# Designing a nanobody against a helix-turn-helix protein

Target, a helix-turn-helix protein from Alphaproteobacteria: MSITAAQCRAARGLIGWSQGDLCEAADVGRATLANFELEKSTPYERTLRDVRAALESAGVMFIDQNGNGPGVRLRDRTKGT

Starting nanobody (numbered sequentially, not by an antibody scheme): QVQLVESGGGLVQAGASLRLSCAASGSTLSKPTDVMGWYRQAPGKQRELVAAILVGSGFANYADSVKGRFTISRDRAKNMVYLQMNSLKPEDTAVYYCNFAESWLPDAPESWGQGTQVTVSS

Predicted structure:
């Protein structure tokens, strides 16, 4: 499941990441991420998966099916969960 | 490999404050996903998370039992992480461990400090 530009911007905001931080974590080009978040282009599916995985590694949970539309929230960092 | 050394523990009365420090060395804590935190373990109990912080951004998360009383912070230039513990209660008595993890996820590779004893008397 890919992420939207809006989810990507919101996720960065939740964890205090710049676009540069996300580019480094996901190994994605600055122009590619910037254009995606501006909704000027859609990267390849592999790239979207890498962006999503990097955000998940930093504690973001993506909410796709809760009846309130797509969203993002933070995973609590707790023992074993 | 990251090496961690805790300090600042001790014996205090209920209601007092303590500040724990953790010095990190042996690697640069520079990746966006690097996480540091504090865990604690009381006798006969499992080790539990107290607080965690994304070192780069300063974003932090806390156990419910310490919210509003404890604050985690970091100083990236000094490779230090701190735990300010206010309004201490006897149930906060434990060995407190500094932790480094490569990501926020629970299965990420981790490093641990030796622990520092905090004892809160009633």
């Amino acid at each position: 499941m890919s992420i939207t530009a809006a989810q990507c911007r919101a996720a960065r905001g939740l964890i205090g990441w710049s676009q540069g931080d996300l580019c480094e974590a996901a190994d994605v080009g600055r122009a590619t991420l910037a254009n995606f978040e501006l909704e000027k282009s859609t990267p390849y599916e592999r790239t979207l998966r890498d962006v999503r995985a990097a955000l998940e590694s930093a504690g973001v949970m993506f909410i796709d099916q809760n009846g309130n539309g797509p969203g993002v929230r933070l995973r609590d960092r707790t023992k074993g969960t | 490999q990251v090496q961690l050394v805790e300090s600042g523990g001790g014996l205090v009365q209920a209601g007092a404050s303590l500040r724990l420090s953790c010095a990190a060395s042996g690697s640069t804590l520079s990746k966006p996903t690097d996480v540091m935190g504090w865990y604690r373990q009381a006798p006969g109990k499992q080790r539990e998370l107290v607080a965690a912080i994304l070192v780069g951004s300063g974003f932090a998360n806390y156990a419910d039992s310490v919210k509003g009383r404890f604050t985690i912070s970091r100083d990236r230039a000094k490779n230090m992480v701190y735990l300010q513990m206010n309004s201490l209660k006897p149930e906060d008595t434990a060995v407190y461990y500094c932790n480094f993890a490569e990501s926020w996820l629970p299965d990420a590779p981790e490093s641990w400090g030796q622990g520092t004893q905090v004892t809160v008397s009633s």

Every structure and outcome here was computed, and none was measured.

## Variant 1: F59→R

The F59→R change was predicted to be roughly neutral for binding, so the starting nanobody remained the running best. In CDR2, arginine lay against target I15 and L74 just as phenylalanine had, suggesting that its aliphatic stem could stand in for the ring.

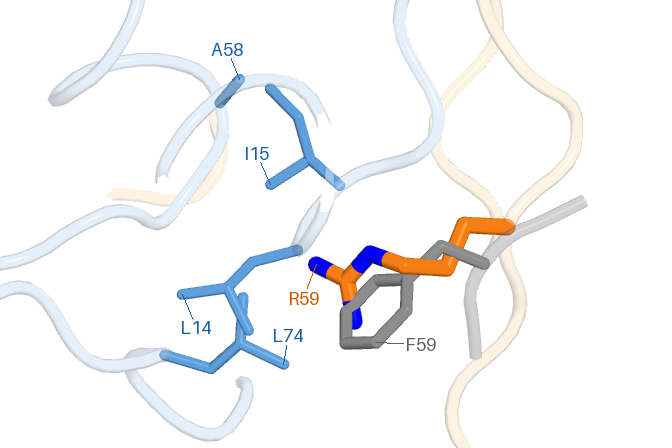
F59→R near target I15 and L74, with the old side chain gray, the new one orange and target residues blue. These views use one predicted model apiece and draw its polar contacts as dashes; the discussion ignores those that don't recur across predictions.

## Variant 2: G56→R/P106→D

Our calculations indicated that G56→R/P106→D favored complex formation, and this variant became the running best. In CDR2, where glycine had made no lasting contact, R56 formed salt bridges with D21 and E24 on a target helix. In CDR3, proline had only grazed the target, whereas D106 hydrogen-bonded to target T78 and, through its backbone, to K79. Binder Y39 and E110 also engaged that lysine. Either swap could have supplied the gain.

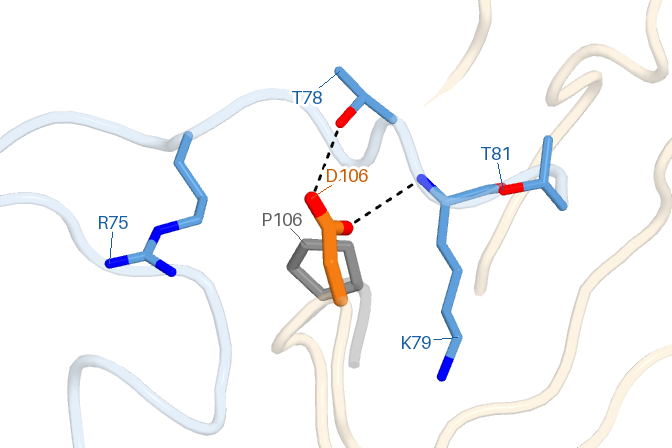
P106→D beside target R75, T78, K79 and T81.

## Variant 3: V35→T/D106→V

The model said V35→T/D106→V left the interface about as strong, and neither swap was kept. CDR1 position 35 lost only a faint contact with target R77. V106 gave up the bonds to target T78 and K79, which suggested that these were dispensable, unless T35 somehow compensated.

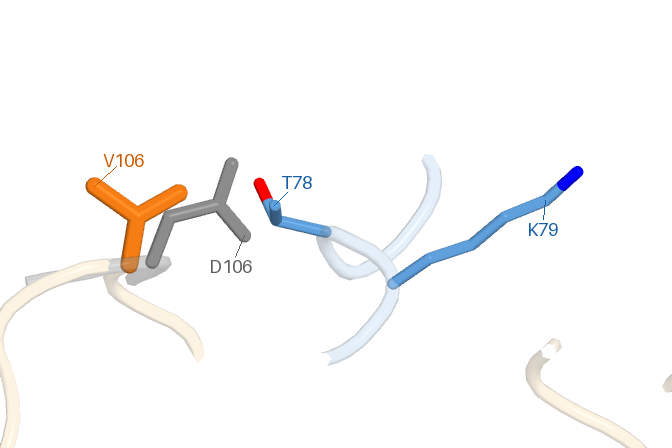
D106→V beside target T78 and K79.

## Variant 4: T33→G/S103→R

The T33→G/S103→R change was predicted to hurt binding and was dropped. T33 in CDR1 had rested against target W17 and S57, but glycine merely brushed W17. In CDR3, R103 still touched target S57. Lost threonine packing was a plausible cause, although the bulky arginine could also have contributed.

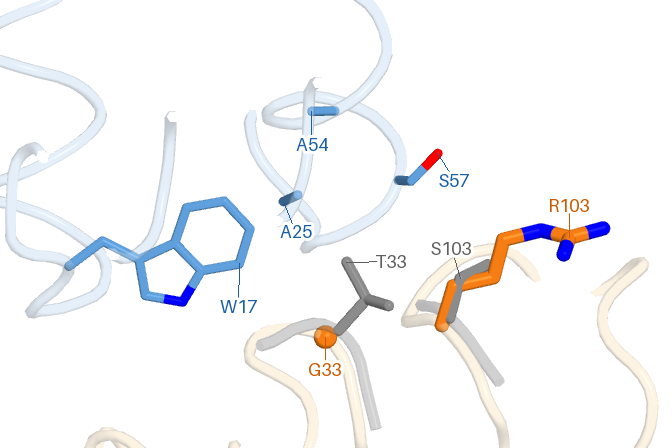
T33→G/S103→R near target W17 and S57.

## Variant 5: L54→A/S103→Y

Our calculations indicated that L54→A/S103→Y strongly disfavored complex formation, so the running best stood. L54 in CDR2 had contacted the hydrophobic target residues I15 and A58, and binder S103 had touched target S57. The variant could not be placed reliably, leaving no new contacts to explain the loss.

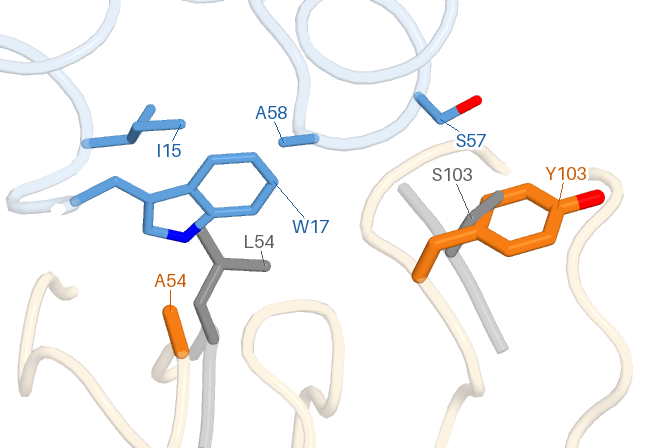
L54→A/S103→Y with target I15, W17, S57 and A58.

## Variant 6: L54→F/S57→P

The model said L54→F/S57→P weakened the interface, and both CDR2 swaps were discarded. F54 kept contact with target I15 but lost A58. Binder S57 had hydrogen-bonded to the backbone of target I15, while proline, which has no donor, simply leaned on target G16. Either loss could have mattered.

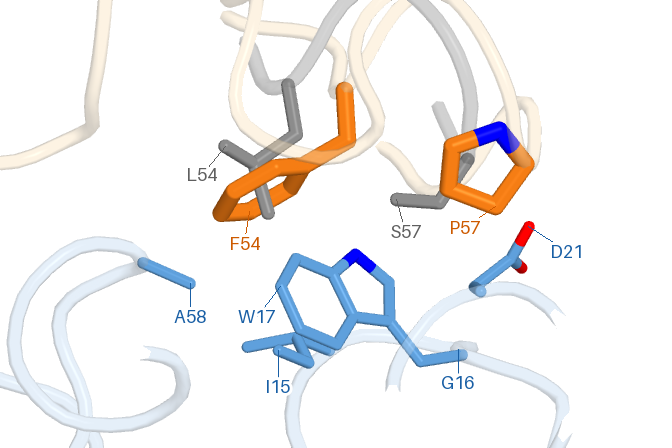
L54→F/S57→P near target I15, G16 and A58.

## Variant 7: R56→L/L105→R

The R56→L/L105→R change was predicted to hurt binding severely and was rejected. L56 could not maintain the salt bridges to target D21 and E24. In CDR3, R105 preserved leucine's contact with target S57 but brought a positive charge close to target R75. The pair apparently removed an attraction and added a repulsion.

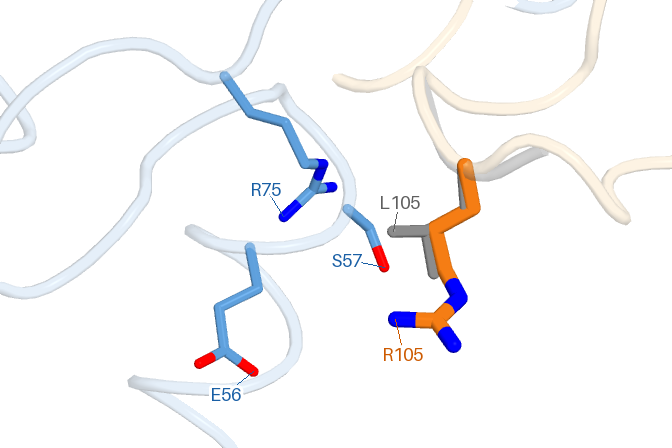
L105→R beside target E56, S57 and R75.

## Variant 8: L105→F

Our calculations indicated that L105→F was about neutral toward complex formation, and it was not retained. The ring kept the contact with target S57 and reached E56, while binder W104 lost its backbone hydrogen bond to target R77. The wider packing brought no clear net benefit.

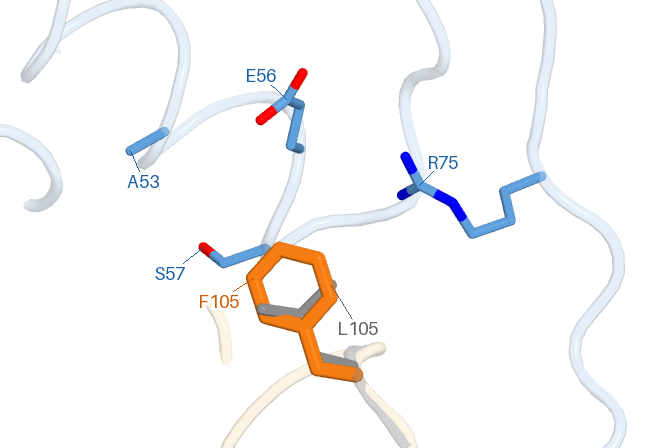
L105→F near target A53, E56, S57 and R75.

## Variant 9: V35→D/N61→Y

The model said V35→D/N61→Y weakened the interface, so the pair was set aside. Both positions had been marginal, and both now engaged target R77, D35 through a salt bridge and Y61, in CDR2, through packing. However, binder L54 lost target A58, and binder W104 and D106 lost hydrogen bonds to target R75 and K79, respectively. The new contacts may have displaced more useful ones.

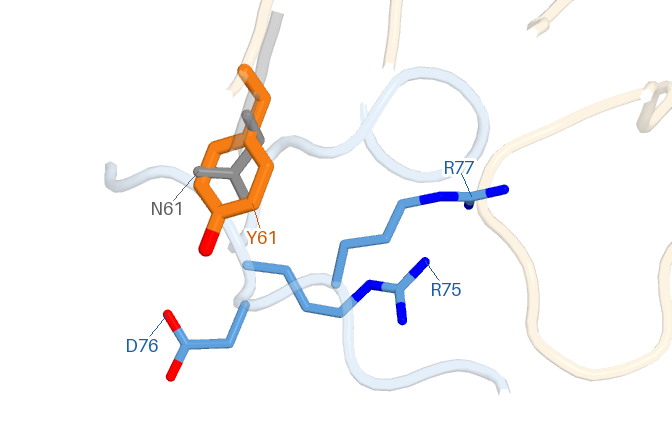
N61→Y beside target R75, D76 and R77.

## Variant 10: R56→L

The R56→L change was predicted to hurt binding, and arginine stayed. Leucine only grazed target D21, and the salt bridges to D21 and E24 disappeared. This single swap isolated the value of R56, most likely as a positive partner for that acidic patch.

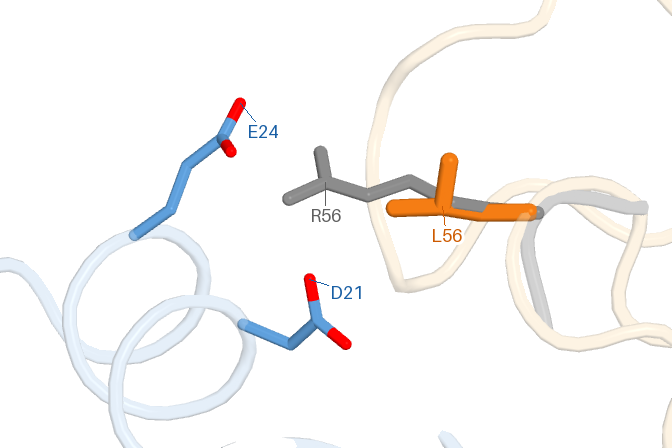
R56→L beside target D21 and E24.

## Variant 11: S57→L/W104→K

Our calculations indicated that S57→L/W104→K greatly disfavored complex formation, and it was discarded. W104 in CDR3 had packed against target A58, G59, R75 and R77 and hydrogen-bonded to target S57, R75 and R77. Lysine lacks its broad ring, and leucine lacks the hydroxyl of binder S57. No dependable arrangement emerged, so these explanations remained inferences.

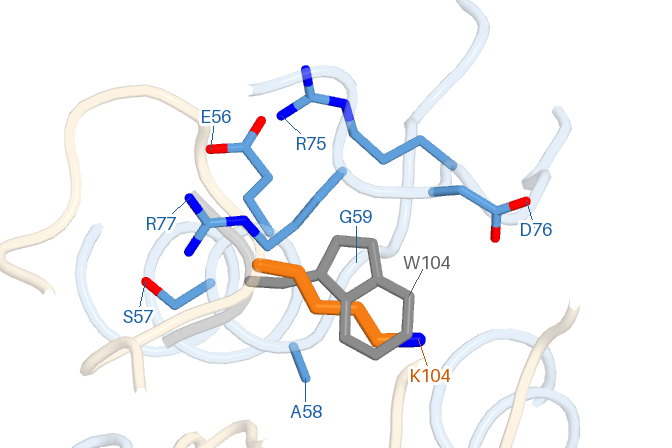
W104→K with target S57, A58, G59, R75 and R77.

## Variant 12: S57→Y/W104→L

The model said S57→Y/W104→L sharply weakened the interface, leaving the running best unchanged. Again the binder's placement was uncertain. A smaller hydrophobic residue may have been unable to replace tryptophan, but the serine that bonded to target I15 was also gone, so the blame could not be assigned.

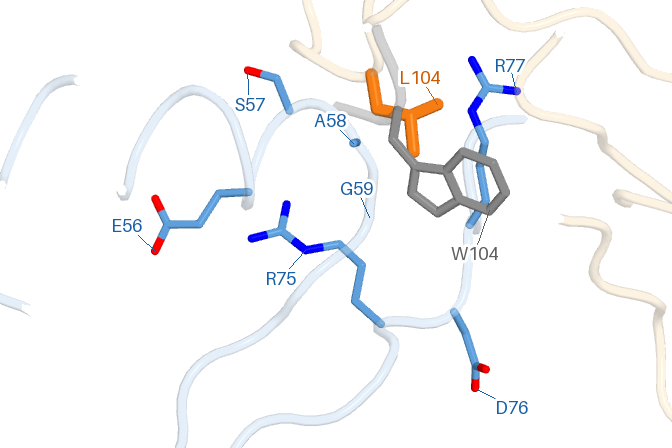
W104→L, laid onto the earlier design's pose, near target A58, G59, R75 and R77.

## Variant 13: L54→A/E110→D

The L54→A/E110→D change was predicted to hurt binding greatly and was dropped. In CDR3, D110 preserved glutamate's salt bridge to target K79. Binder A54 lost leucine's contacts with target I15 and A58, and binder P32 lost its backbone hydrogen bond to target W17. Shortening the leucine, as in variant 5, was the likelier cause, though it was not isolated.

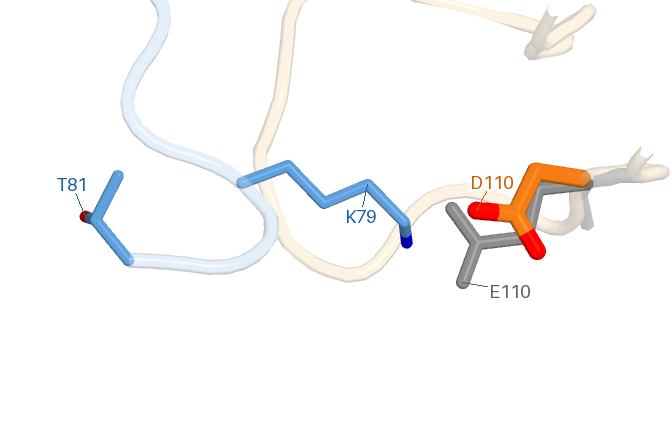
E110→D beside target K79 and T81.

## Variant 14: R56→L/D106→E

Our calculations indicated that R56→L/D106→E strongly disfavored complex formation, so neither swap was kept. The bridges to target D21 and E24 vanished again, and E106 only skimmed target T78, K79 and G80, without aspartate's hydrogen bonds. The loss exceeded that of R56→L alone, suggesting that the longer acid fitted poorly in this setting.

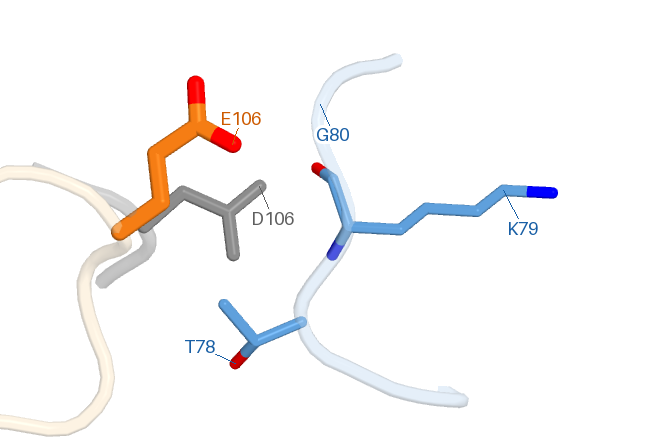
D106→E beside target T78, K79 and G80.

## Variant 15: A108→S

The model said A108→S left the interface essentially intact, and the swap was not adopted. This CDR3 position lost its backbone hydrogen bond to target K79, another hint that individual bonds to that lysine mattered little.

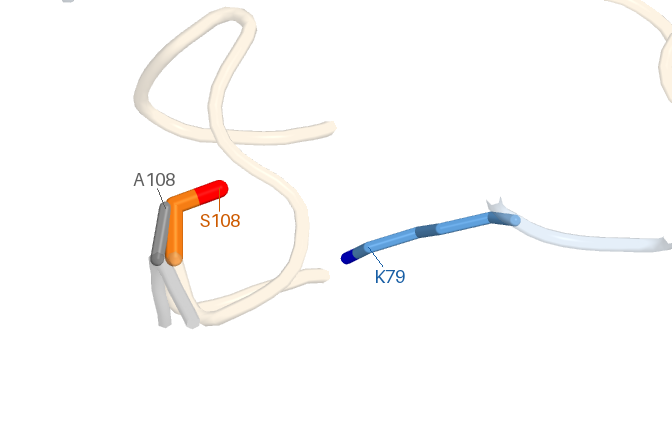
A108→S near target K79.

## Variant 16: A108→V/E110→P

The A108→V/E110→P change was predicted to hurt binding and was rejected. Both positions let go of target K79, and framework Y39 lost its contacts with target R77 and K79. Since other variants had tolerated lost K79 contacts, proline may have constrained CDR3 unfavorably, although valine could not be excluded.

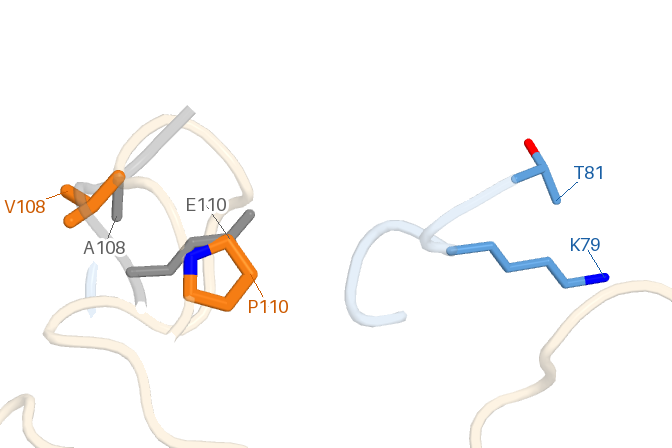
A108→V/E110→P near target K79 and T81.

## Variant 17: F59→R/L105→Y

Our calculations indicated that F59→R/L105→Y favored complex formation, and both swaps joined the running best. R59 kept the contacts with target I15 and L74. Y105 spread across target E56, S57 and R75, where leucine had reached only S57. Tyrosine's polar ring plausibly suited these charged neighbors. Still, F59→R had been tested alone only in the starting nanobody, so the credit remained uncertain.

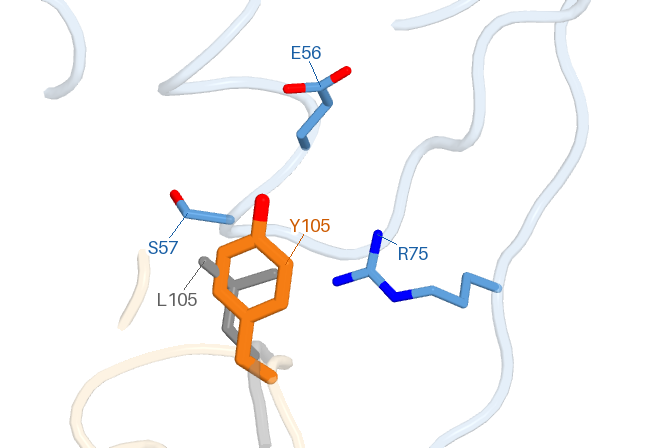
L105→Y beside target E56, S57 and R75.

## Variant 18: L54→Y

The model said L54→Y greatly weakened the interface, and leucine stayed. In the running best, L54 now sat against target W17 and A58. Tyrosine touched target I15 and A58 and hydrogen-bonded to the latter's backbone, while binder P32 and S103 lost packing against target A25 and S57, respectively. The larger ring may have shifted the binder out of its fit.

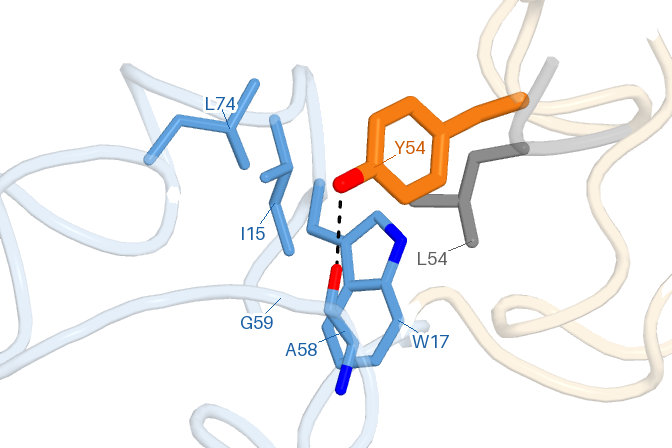
L54→Y near target I15, W17 and A58.

## Variant 19: E110→N

The E110→N change was predicted to help binding and was kept. By this stage E110 no longer bridged to target K79 and only grazed R77, and asparagine likewise just brushed target G80 and T81. Elsewhere, framework L49 gained contact with target T78, and binder N61 hydrogen-bonded to the backbone of target R77. The contacts of N110 itself did not explain the gain, which may have been indirect.

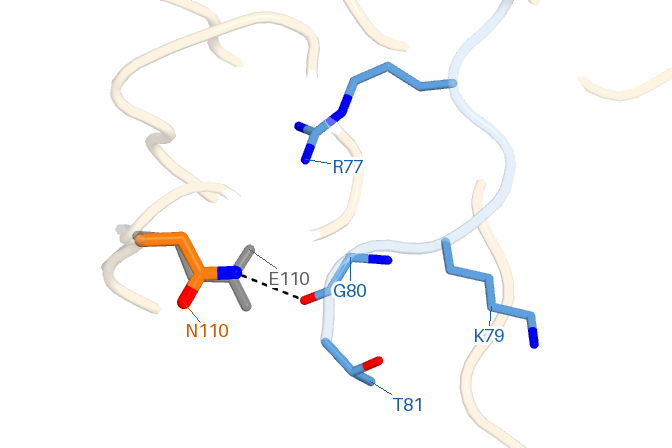
E110→N near target R77, K79, G80 and T81.

## The resulting design

Variant 19 was the overall best, carrying G56→R/F59→R/L105→Y/P106→D/E110→N. It was predicted to bind far better than the starting nanobody, with moderate confidence in the modelled interface.

Final sequence: QVQLVESGGGLVQAGASLRLSCAASGSTLSKPTDVMGWYRQAPGKQRELVAAILVRSGRANYADSVKGRFTISRDRAKNMVYLQMNSLKPEDTAVYYCNFAESWYDDAPNSWGQGTQVTVSS

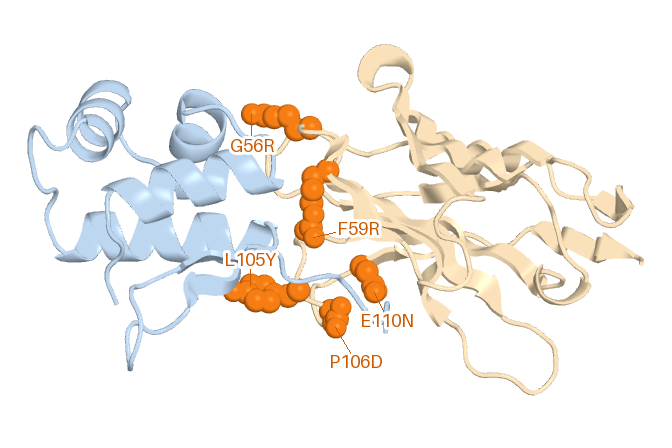
The final complex, with the target pale blue, the binder pale orange and side chains that differ from the start as orange spheres.

## What this target wants from a binder

In CDR2, the predictions most clearly favored arginine at 56, facing target D21 and E24, and a medium-sized hydrophobic residue, leucine, at 54, near target I15, W17 and A58. Binder position 59 accepted phenylalanine or arginine.

Paired swaps gave less direct support to a broad tryptophan ring at binder position 104, a hydrogen-bonding serine at 57, and small polar residues at 33 and 103. The best design also placed tyrosine at 105, across target E56, S57 and R75, and neutral asparagine at 110. Binder D106 bonded to target T78, although a variant with valine there fared about as well.

The predictions argued against removing the charge at binder position 56 or putting tyrosine at 54. More tentatively, they disfavored alanine or phenylalanine at 54, replacing W104, arginine at 105 beside target R75, and proline at 57 or 110. An added hydrogen bond or salt bridge did not ensure better predicted binding.